# Nanobody mutations at the surface of a ferredoxin-type domain

An exposed protein strand poses a mixed chemical problem: its backbone offers hydrogen bonds, while its nonpolar side chains need cover from water. The target here, a 2Fe-2S ferredoxin-type domain-containing protein from Zavarzinia, presents strand residues of this kind beside a short helix of charged residues and alanines.

Target sequence: MAFRVKLPQFEVEIEVPRGMTILDAALDEDLDYPFFCRGGTCGRCKSVLVSGAVDLKPYAGFALTEREAAAGLILACRALPQADCEVTFLDAPATPG

Starting nanobody (VHH) sequence: QVQLQESGGGLVQPGGSLRLSCAASGFTFGEYVMSWVRQAPGEGREWVSDISEDGDLTFYADSVKGRFTIARDNVKNTLYLLMDSLKSDDTAVYYCARRDVEIRGGTPTVYLHWGQGTQVTVSS

Predicted starting complex, target first:
């Protein structure tokens, strides 16, 4: 099963297979999605979940704080879509923990 | 019933400024993250900015960062978008949206409830 993820900053909609993160799917499509660590520790892939649902794999609290998560922010490198989504990256600088 | 009514749009020259307002009713405004989203002619919608429930956290799309400011007044139940240094690319219908963010076991789900929209036109 796959979900459609709209990425307006790239003007595309990509298909994300079950079990694949939004970041990995974007990179498979050769999109220049911001990342550094790919492991949920740096925050570079921090993005707004504009609409939809994702399952977040484990990540570090300094990469995405509880308040940021409560506002609907996600880490694209940890986000597994559970519905069709729209996602917009923030291009946050990588921050050493 | 969730009701969101935008106002403050209009025609402005490049480099100009506008302040958009969104009057909210039918829900407890201060309990929700709010967004501005826009839709240019012939294009899909584009997320512009979010503001947390208490206003302490704000987020902006790269295309508007440094030019737009989101704000809220939880006493007046009003969301604002202050737009400076407007460009022709900012021409769009601007929508206020309530973000329903549900987190269950670290799993966010986001739904949007849209307003009616207000037209902003930037032309020389």
């Amino acid at each position: 099963m796959a979900f459609r993820v709209k990425l307006p900053q790239f003007e595309v909609e990509i298909e994300v297979p079950r079990g694949m993160t939004i970041l990995d799917a974007a990179l498979d499509e050769d999109l220049d999605y911001p990342f550094f660590c790919r492991g949920g520790t740096c925050g570079r892939c921090k993005s707004v979940l504009v609409s939809g649902a994702v399952d977040l794999k484990p990540y570090a609290g300094f990469a995405l704080t509880e308040r940021e998560a409560a506002a609907g922010l996600i880490l694209a490198c940890r986000a597994l879509p559970q519905a069709d989504c729209e996602v917009t990256f923030l291009d946050a600088p990588a921050t050493p923990g | 019933q969730v009701q969101l009514q935008e106002s403050g749009g209009g025609l402005v020259q490049p480099g100009g400024s506008l302040r958009l307002s969104c009057a909210a009713s039918g829900f407890t405004f201060g309990e929700y993250v709010m967004s501005w989203v826009r839709q240019a002619p012939g294009e899909g919608r584009e997320w512009v900015s979010d503001i947390s429930e208490d206003g302490d956290l704000t987020f902006y799309a790269d295309s508007v960062k440094g030019r737009f400011t989101i704000a809220r007044d939880n006493v007046k139940n009003t969301l604002y978008l202050l737009m400076d240094s407007l460009k022709s690319d900012d021409t769009a219908v601007y929508y206020c949206a309530r973000r329903d963010v549900e987190i269950r076991g670290g799993t966010p789900t986001v739904y949007l409830h849209w307003g009616q929209g207000t037209q902003v036109t930037v032309s020389s």

All structures and outcomes below are computed predictions, not laboratory measurements. Numbering is sequential along each chain and follows no antibody scheme.

Initially, the binder's third complementarity-determining loop, CDR3, lies along target residues L49 to L56, while CDR2 meets target R67. Each variant is compared with the parent sequence, the best design up to that point.

## R99->K

This CDR3 mutation is predicted to be beneficial. Arginine hydrogen-bonds to the backbone of target L49 and A71, whereas lysine keeps the positive charge but bonds only to A71. The contacts alone do not explain the gain. K99 enters the parent sequence.

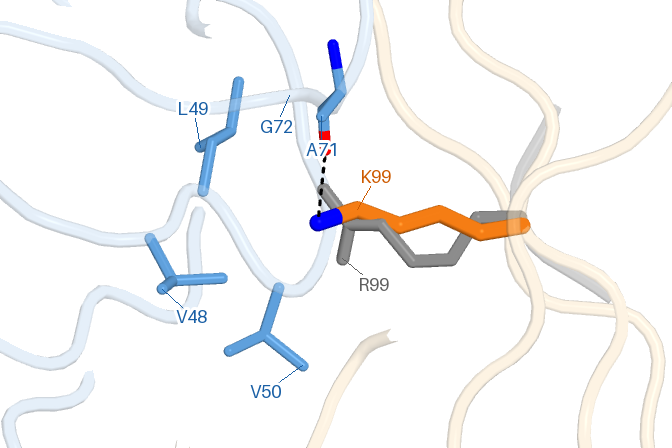
R99->K near target L49 and A71, with the old side chain gray, the new one orange and target residues blue. The close-ups each come from a single predicted structure, whose polar contacts are dashed; the text goes by what most predictions agree on, which may be fewer bonds.

## V110->E

Predicted affinity falls sharply with V110->E in CDR3. Valine rests against target L49, V50 and S51 and shares a backbone hydrogen bond with G52. The glutamate variant cannot be placed reliably, plausibly because burying a larger, charged group here is costly. V110 stays.

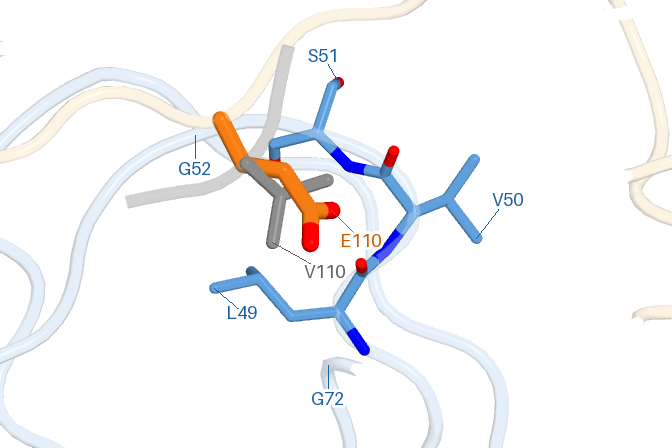
V110->E laid onto the parent's pose, beside target L49, V50, S51 and G52.

## V110->I

The more conservative V110->I is predicted to be deleterious. Isoleucine preserves the contacts with target L49, S51 and G52 but loses V50, while binder T107 gains contact with target D55. Even one extra carbon seems to disturb the fit, and the parent sequence is unchanged.

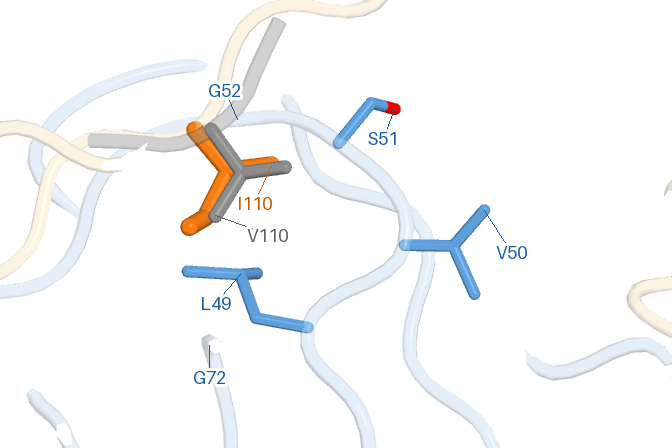
V110->I alongside target L49 through G52.

## T107->R

With T107->R in CDR3, predicted affinity rises. Threonine only grazes target V54, D55 and Q82. The longer arginine lies against D55 and forms a salt bridge with it, which may contribute to the gain, although binder V110 loses contact with target V50. R107 is carried forward.

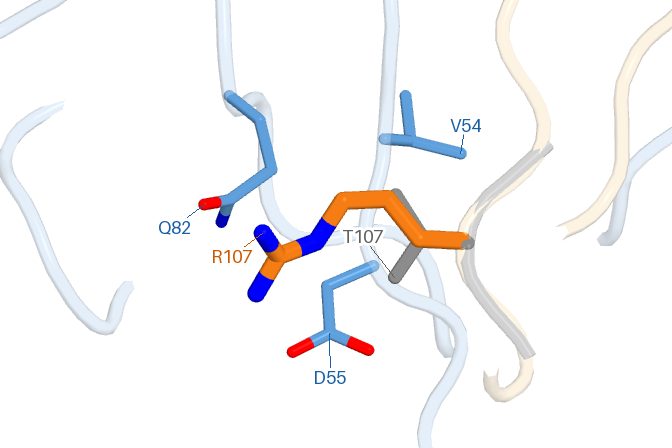
T107->R with target V54, D55 and Q82.

## I103->R/P108->V

Together, these CDR3 mutations increase predicted affinity. I103 hardly reaches target A69 and A70, whereas arginine covers both and pairs its charge with E66 on the same helix. At binder position 108, valine retains proline's backbone bond to target V54 and contact with L56, while shifting its other packing from V54 to L49. Either mutation could account for the gain, and both join the parent sequence.

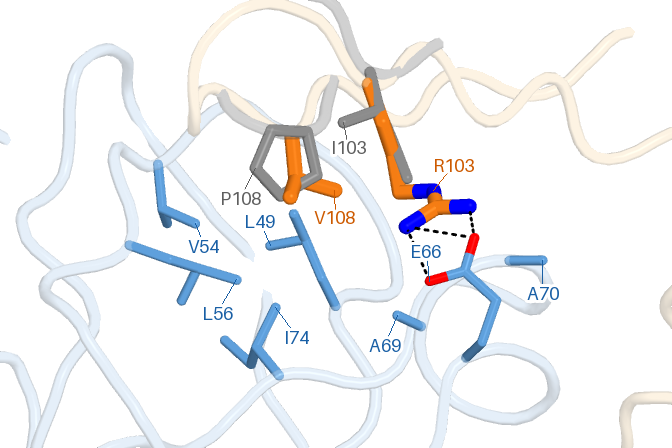
I103->R/P108->V with target L49, V54, L56, E66, A69 and A70.

## V108->L

V108->L is predicted to be neutral. Leucine maintains contact with target L49 and the backbone bond to V54, trading L56 for A69, G72 and I74. This largely nonpolar patch appears to accept more than one aliphatic shape. The parent sequence keeps valine.

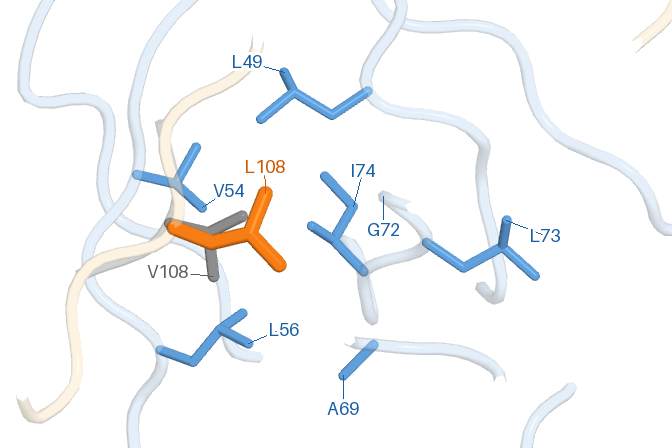
V108->L among target L49, L56, A69, G72 and I74.

## V110->Y

Predicted affinity is much lower with V110->Y. Tyrosine holds on to target S51 and G52 but contacts V50 in place of L49. Elsewhere, binder R103 loses its salt bridge to target E66, suggesting that the bulky ring displaces other parts of CDR3. The variant is set aside.

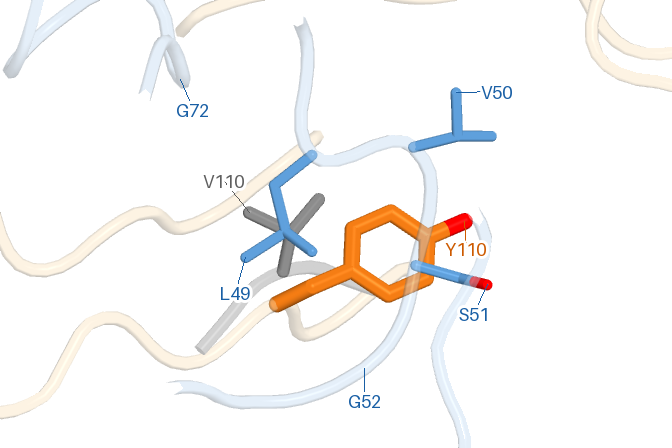
V110->Y beside target L49, V50, S51 and G52.

## L57->V/R107->G

This pair, in CDR2 and CDR3 respectively, is predicted to be harmful. L57 lies against target R67 and E68, while the shorter valine only brushes R67. Glycine gives up arginine's salt bridge to target D55 and its packing against D55 and Q82. The two losses cannot be separated, and neither mutation is kept.

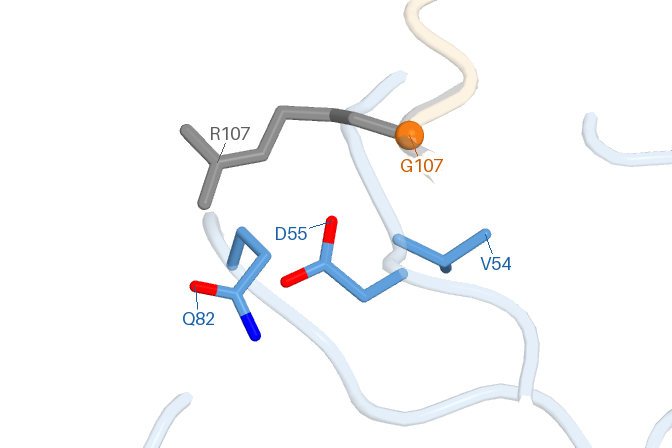
The R107->G mutation near target V54, D55 and Q82.

## F59->A

Predicted affinity decreases with F59->A in CDR2. The phenylalanine ring covers target L73 and L90, but alanine makes only glancing contact with V48 and L90. Lost hydrophobic burial is the likely cost, and F59 remains.

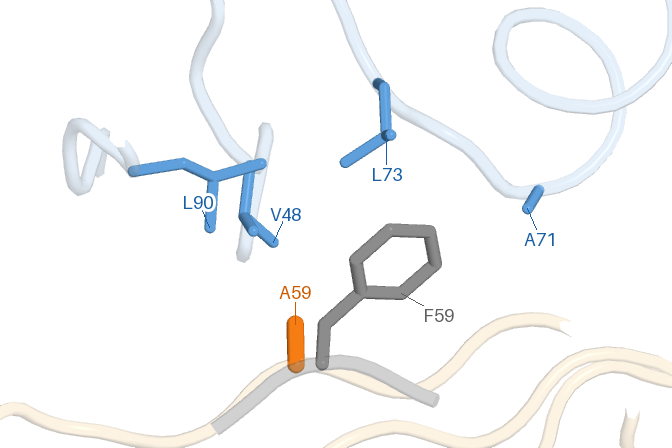
F59->A with target V48, L73 and L90.

## V108->N

V108->N is predicted to be deleterious. The backbone bond to target V54 survives, but packing against L49 and L56 disappears. Since leucine is tolerated here, asparagine's polarity is a likelier cause than its size. Valine is retained.

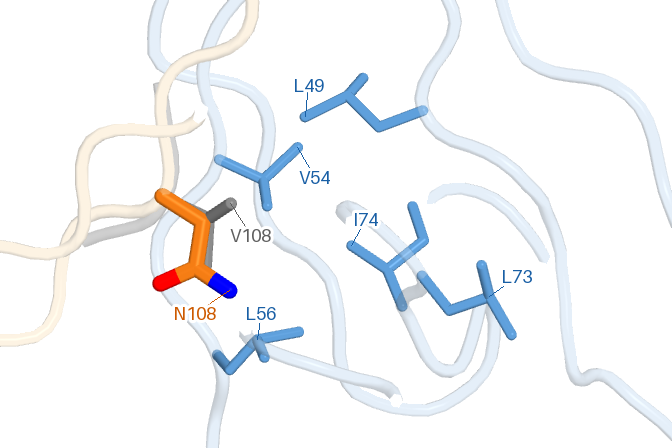
V108->N facing target L49, V54 and L56.

## R107->N

Predicted affinity is essentially unchanged by R107->N. Asparagine merely skims target V54, D55 and Q82, with no salt bridge. That bridge therefore seems dispensable, and the contacts do not explain why asparagine matches arginine when threonine, in an earlier parent, does not. R107 stays.

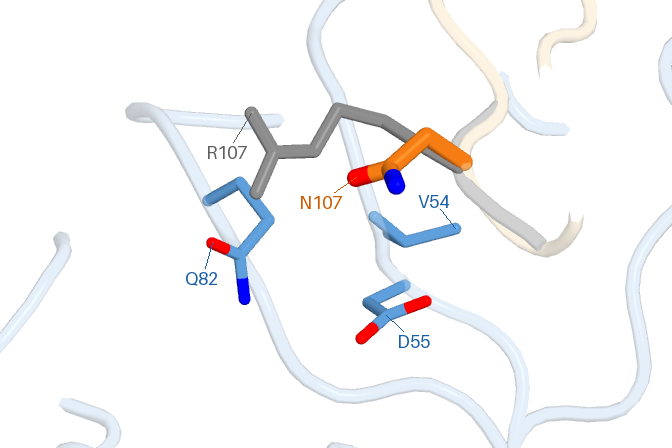
R107->N near target V54, D55 and Q82.

## T109->I/V110->L

These adjacent CDR3 mutations are predicted to be strongly deleterious. Isoleucine contacts target A53 as threonine does, and leucine keeps valine's partners while adding target V50, so the contacts offer no clear cause. Poor fit of a larger residue at 110 would agree with the other variants there, but T109->I may also contribute. Both are dropped.

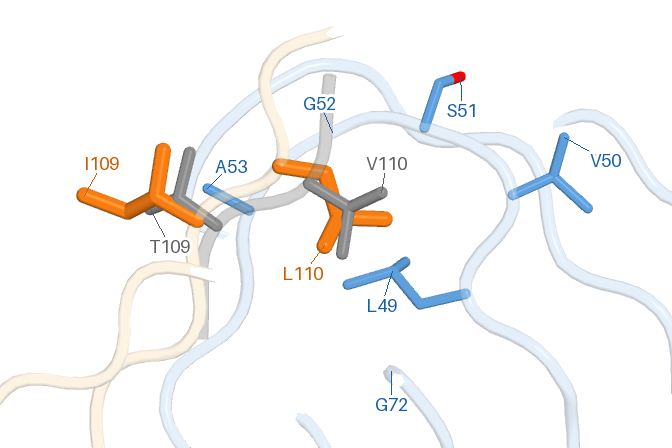
T109->I/V110->L along target L49 through A53.

## V101->N

With V101->N in CDR3, predicted affinity falls. Valine's packing against target G72 gives way to a hydrogen bond with the backbone of A70, and binder R103 loses its salt bridge to target E66. The new bond apparently does not repay these losses, and V101 is kept.

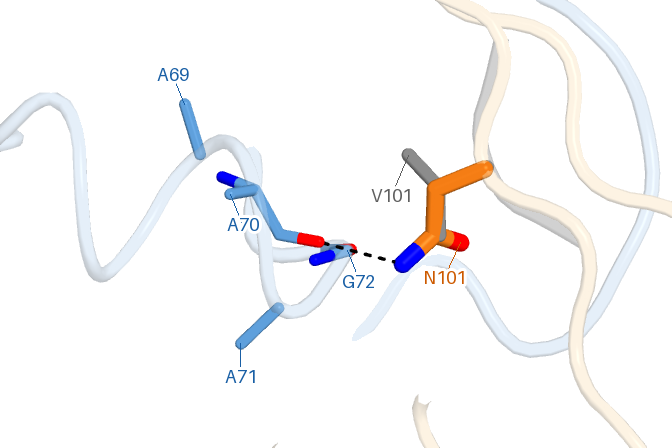
V101->N beside target A69 through G72.

## L112->E

L112->E, late in CDR3, is predicted to be harmless. Both leucine and glutamate make only marginal contact with target V50, so the charge can probably remain in water. The parent sequence does not change.

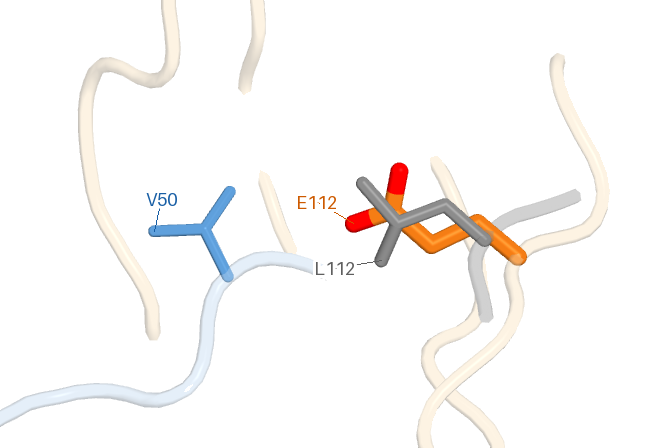
L112->E next to target V50.

## L112->Y

Predicted affinity is higher with L112->Y. Where leucine scarcely meets target V50, tyrosine lies against it and hydrogen-bonds to its backbone. A ring tipped with a hydroxyl plausibly suits both the nonpolar and polar parts of this strand. Binder K99 also switches its backbone partner from target A71 to L49, though that shift occurs in unfavorable variants too. Y112 joins the parent sequence.

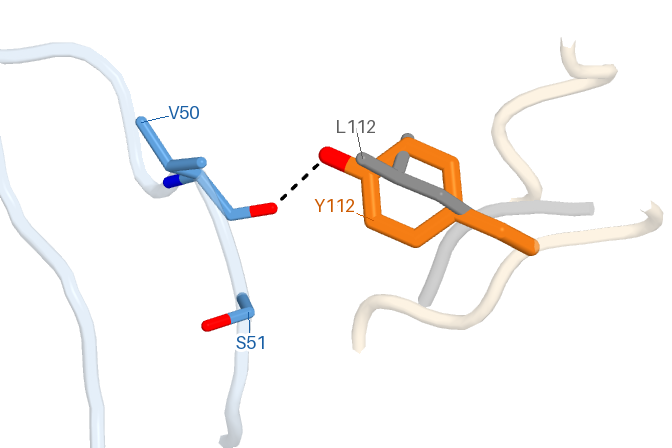
L112->Y with target V50 and S51.

## K99->A/R107->Y

This CDR3 pair is predicted to be very harmful. In the parent, K99 bonds to the backbone of target L49, and R107 engages target D55 and Q82. The variant has no dependable modelled arrangement, so its contacts are unknown. The earlier tolerance of R107->N casts suspicion on losing lysine, without isolating it. Neither mutation is adopted.

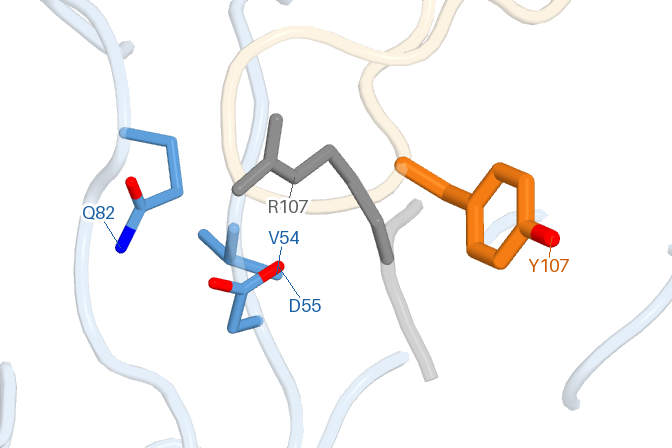
R107->Y superimposed on the parent's pose, near target V54, D55 and Q82.

## K99->W/R107->T

Predicted affinity decreases steeply with K99->W/R107->T. The binder's placement is again too uncertain to assign contacts. Tryptophan may be too bulky to replace a slender lysine reaching toward the target backbone, but threonine at 107 also reverses an earlier gain. K99 and R107 remain.

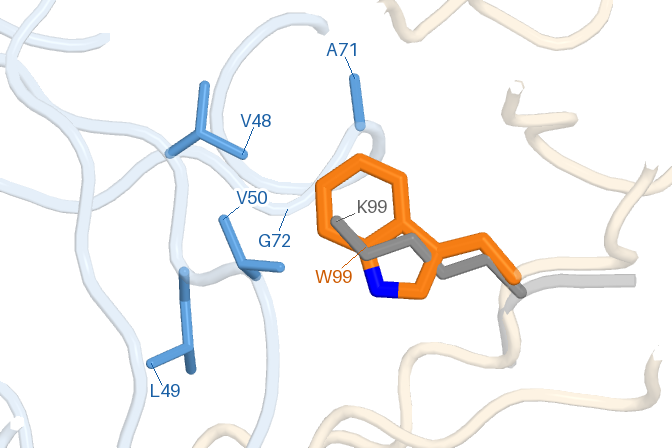
The K99->W mutation near target L49, V50, A71 and G72.

## G106->T

G106->T in CDR3 is predicted to be neutral. Threonine preserves glycine's backbone bond to target L56 and adds a hydrogen bond to D55. Meanwhile, binder R107 loses its interactions with target D55 and its hydrogen bond to Q82. The exchange seems to matter little, and glycine stays.

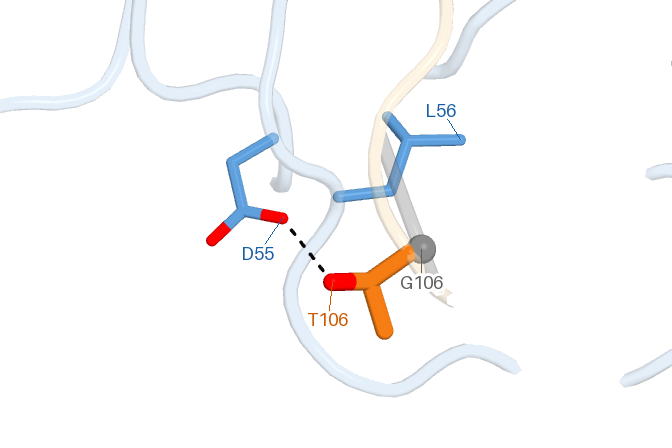
G106->T beside target D55 and L56.

## S52->Y/R103->Y

These mutations, in CDR2 and CDR3 respectively, make predicted affinity far lower. Binder S52 only grazes target A71, whereas tyrosine contacts both R67 and A71. Y103 still covers target A69 and A70 but replaces the E66 salt bridge with a hydrogen bond to target Y59. Binder L57 also loses contact with target R67 and E68. Crowding around CDR2, the missing charge pair or both could be responsible. Neither mutation is kept.

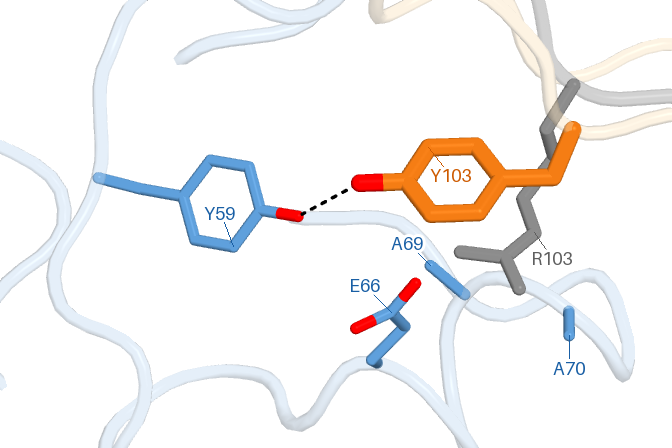
The R103->Y mutation with target Y59, E66, A69 and A70.

## R99->K/I103->R/T107->R/P108->V/L112->Y

The best design carries these five mutations, all in CDR3. Its predicted affinity is far higher than that of the starting nanobody, and its interface is modelled with confidence.

Final sequence: QVQLQESGGGLVQPGGSLRLSCAASGFTFGEYVMSWVRQAPGEGREWVSDISEDGDLTFYADSVKGRFTIARDNVKNTLYLLMDSLKSDDTAVYYCARKDVERRGGRVTVYYHWGQGTQVTVSS

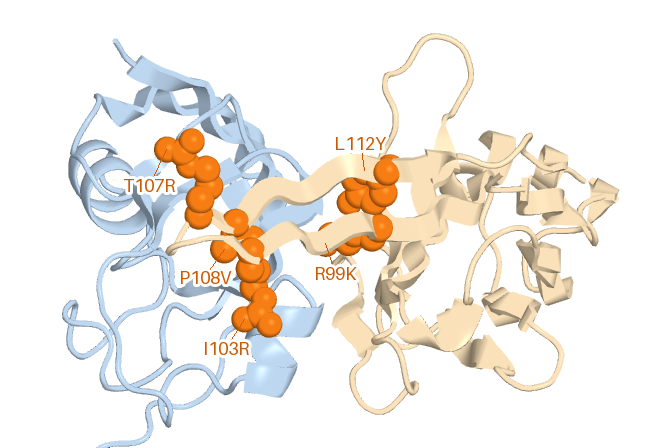
The final complex, with the target pale blue, the binder pale orange and side chains that differ from the start as orange spheres.

## What this target wants from a binder

The predictions favor a CDR3 whose backbone at positions 106, 108 and 110 hydrogen-bonds to target L56, V54 and G52, respectively. Along this stretch they prefer valine at binder position 110, an aliphatic residue such as valine or leucine at 108, and tyrosine at 112 to engage target V50.

Nearby, they favor lysine at binder position 99 to reach the target backbone, nonpolar valine at 101, and phenylalanine at 59 over target L73 and L90. Binder R103 and L57 appear to suit the target helix, although both are varied only in pairs. Binder position 107 accepts arginine or asparagine, so its salt bridge seems optional.

The changes to avoid, by these predictions, are larger or charged side chains at binder position 110, polar asparagine at 101 or 108, and truncation of F59. Paired mutations that remove K99, or put tyrosines at 52 and 103, are also strongly disfavored. Additional contacts alone do not ensure higher predicted affinity, and side chains seem to fare best when their size and polarity match the patch they cover.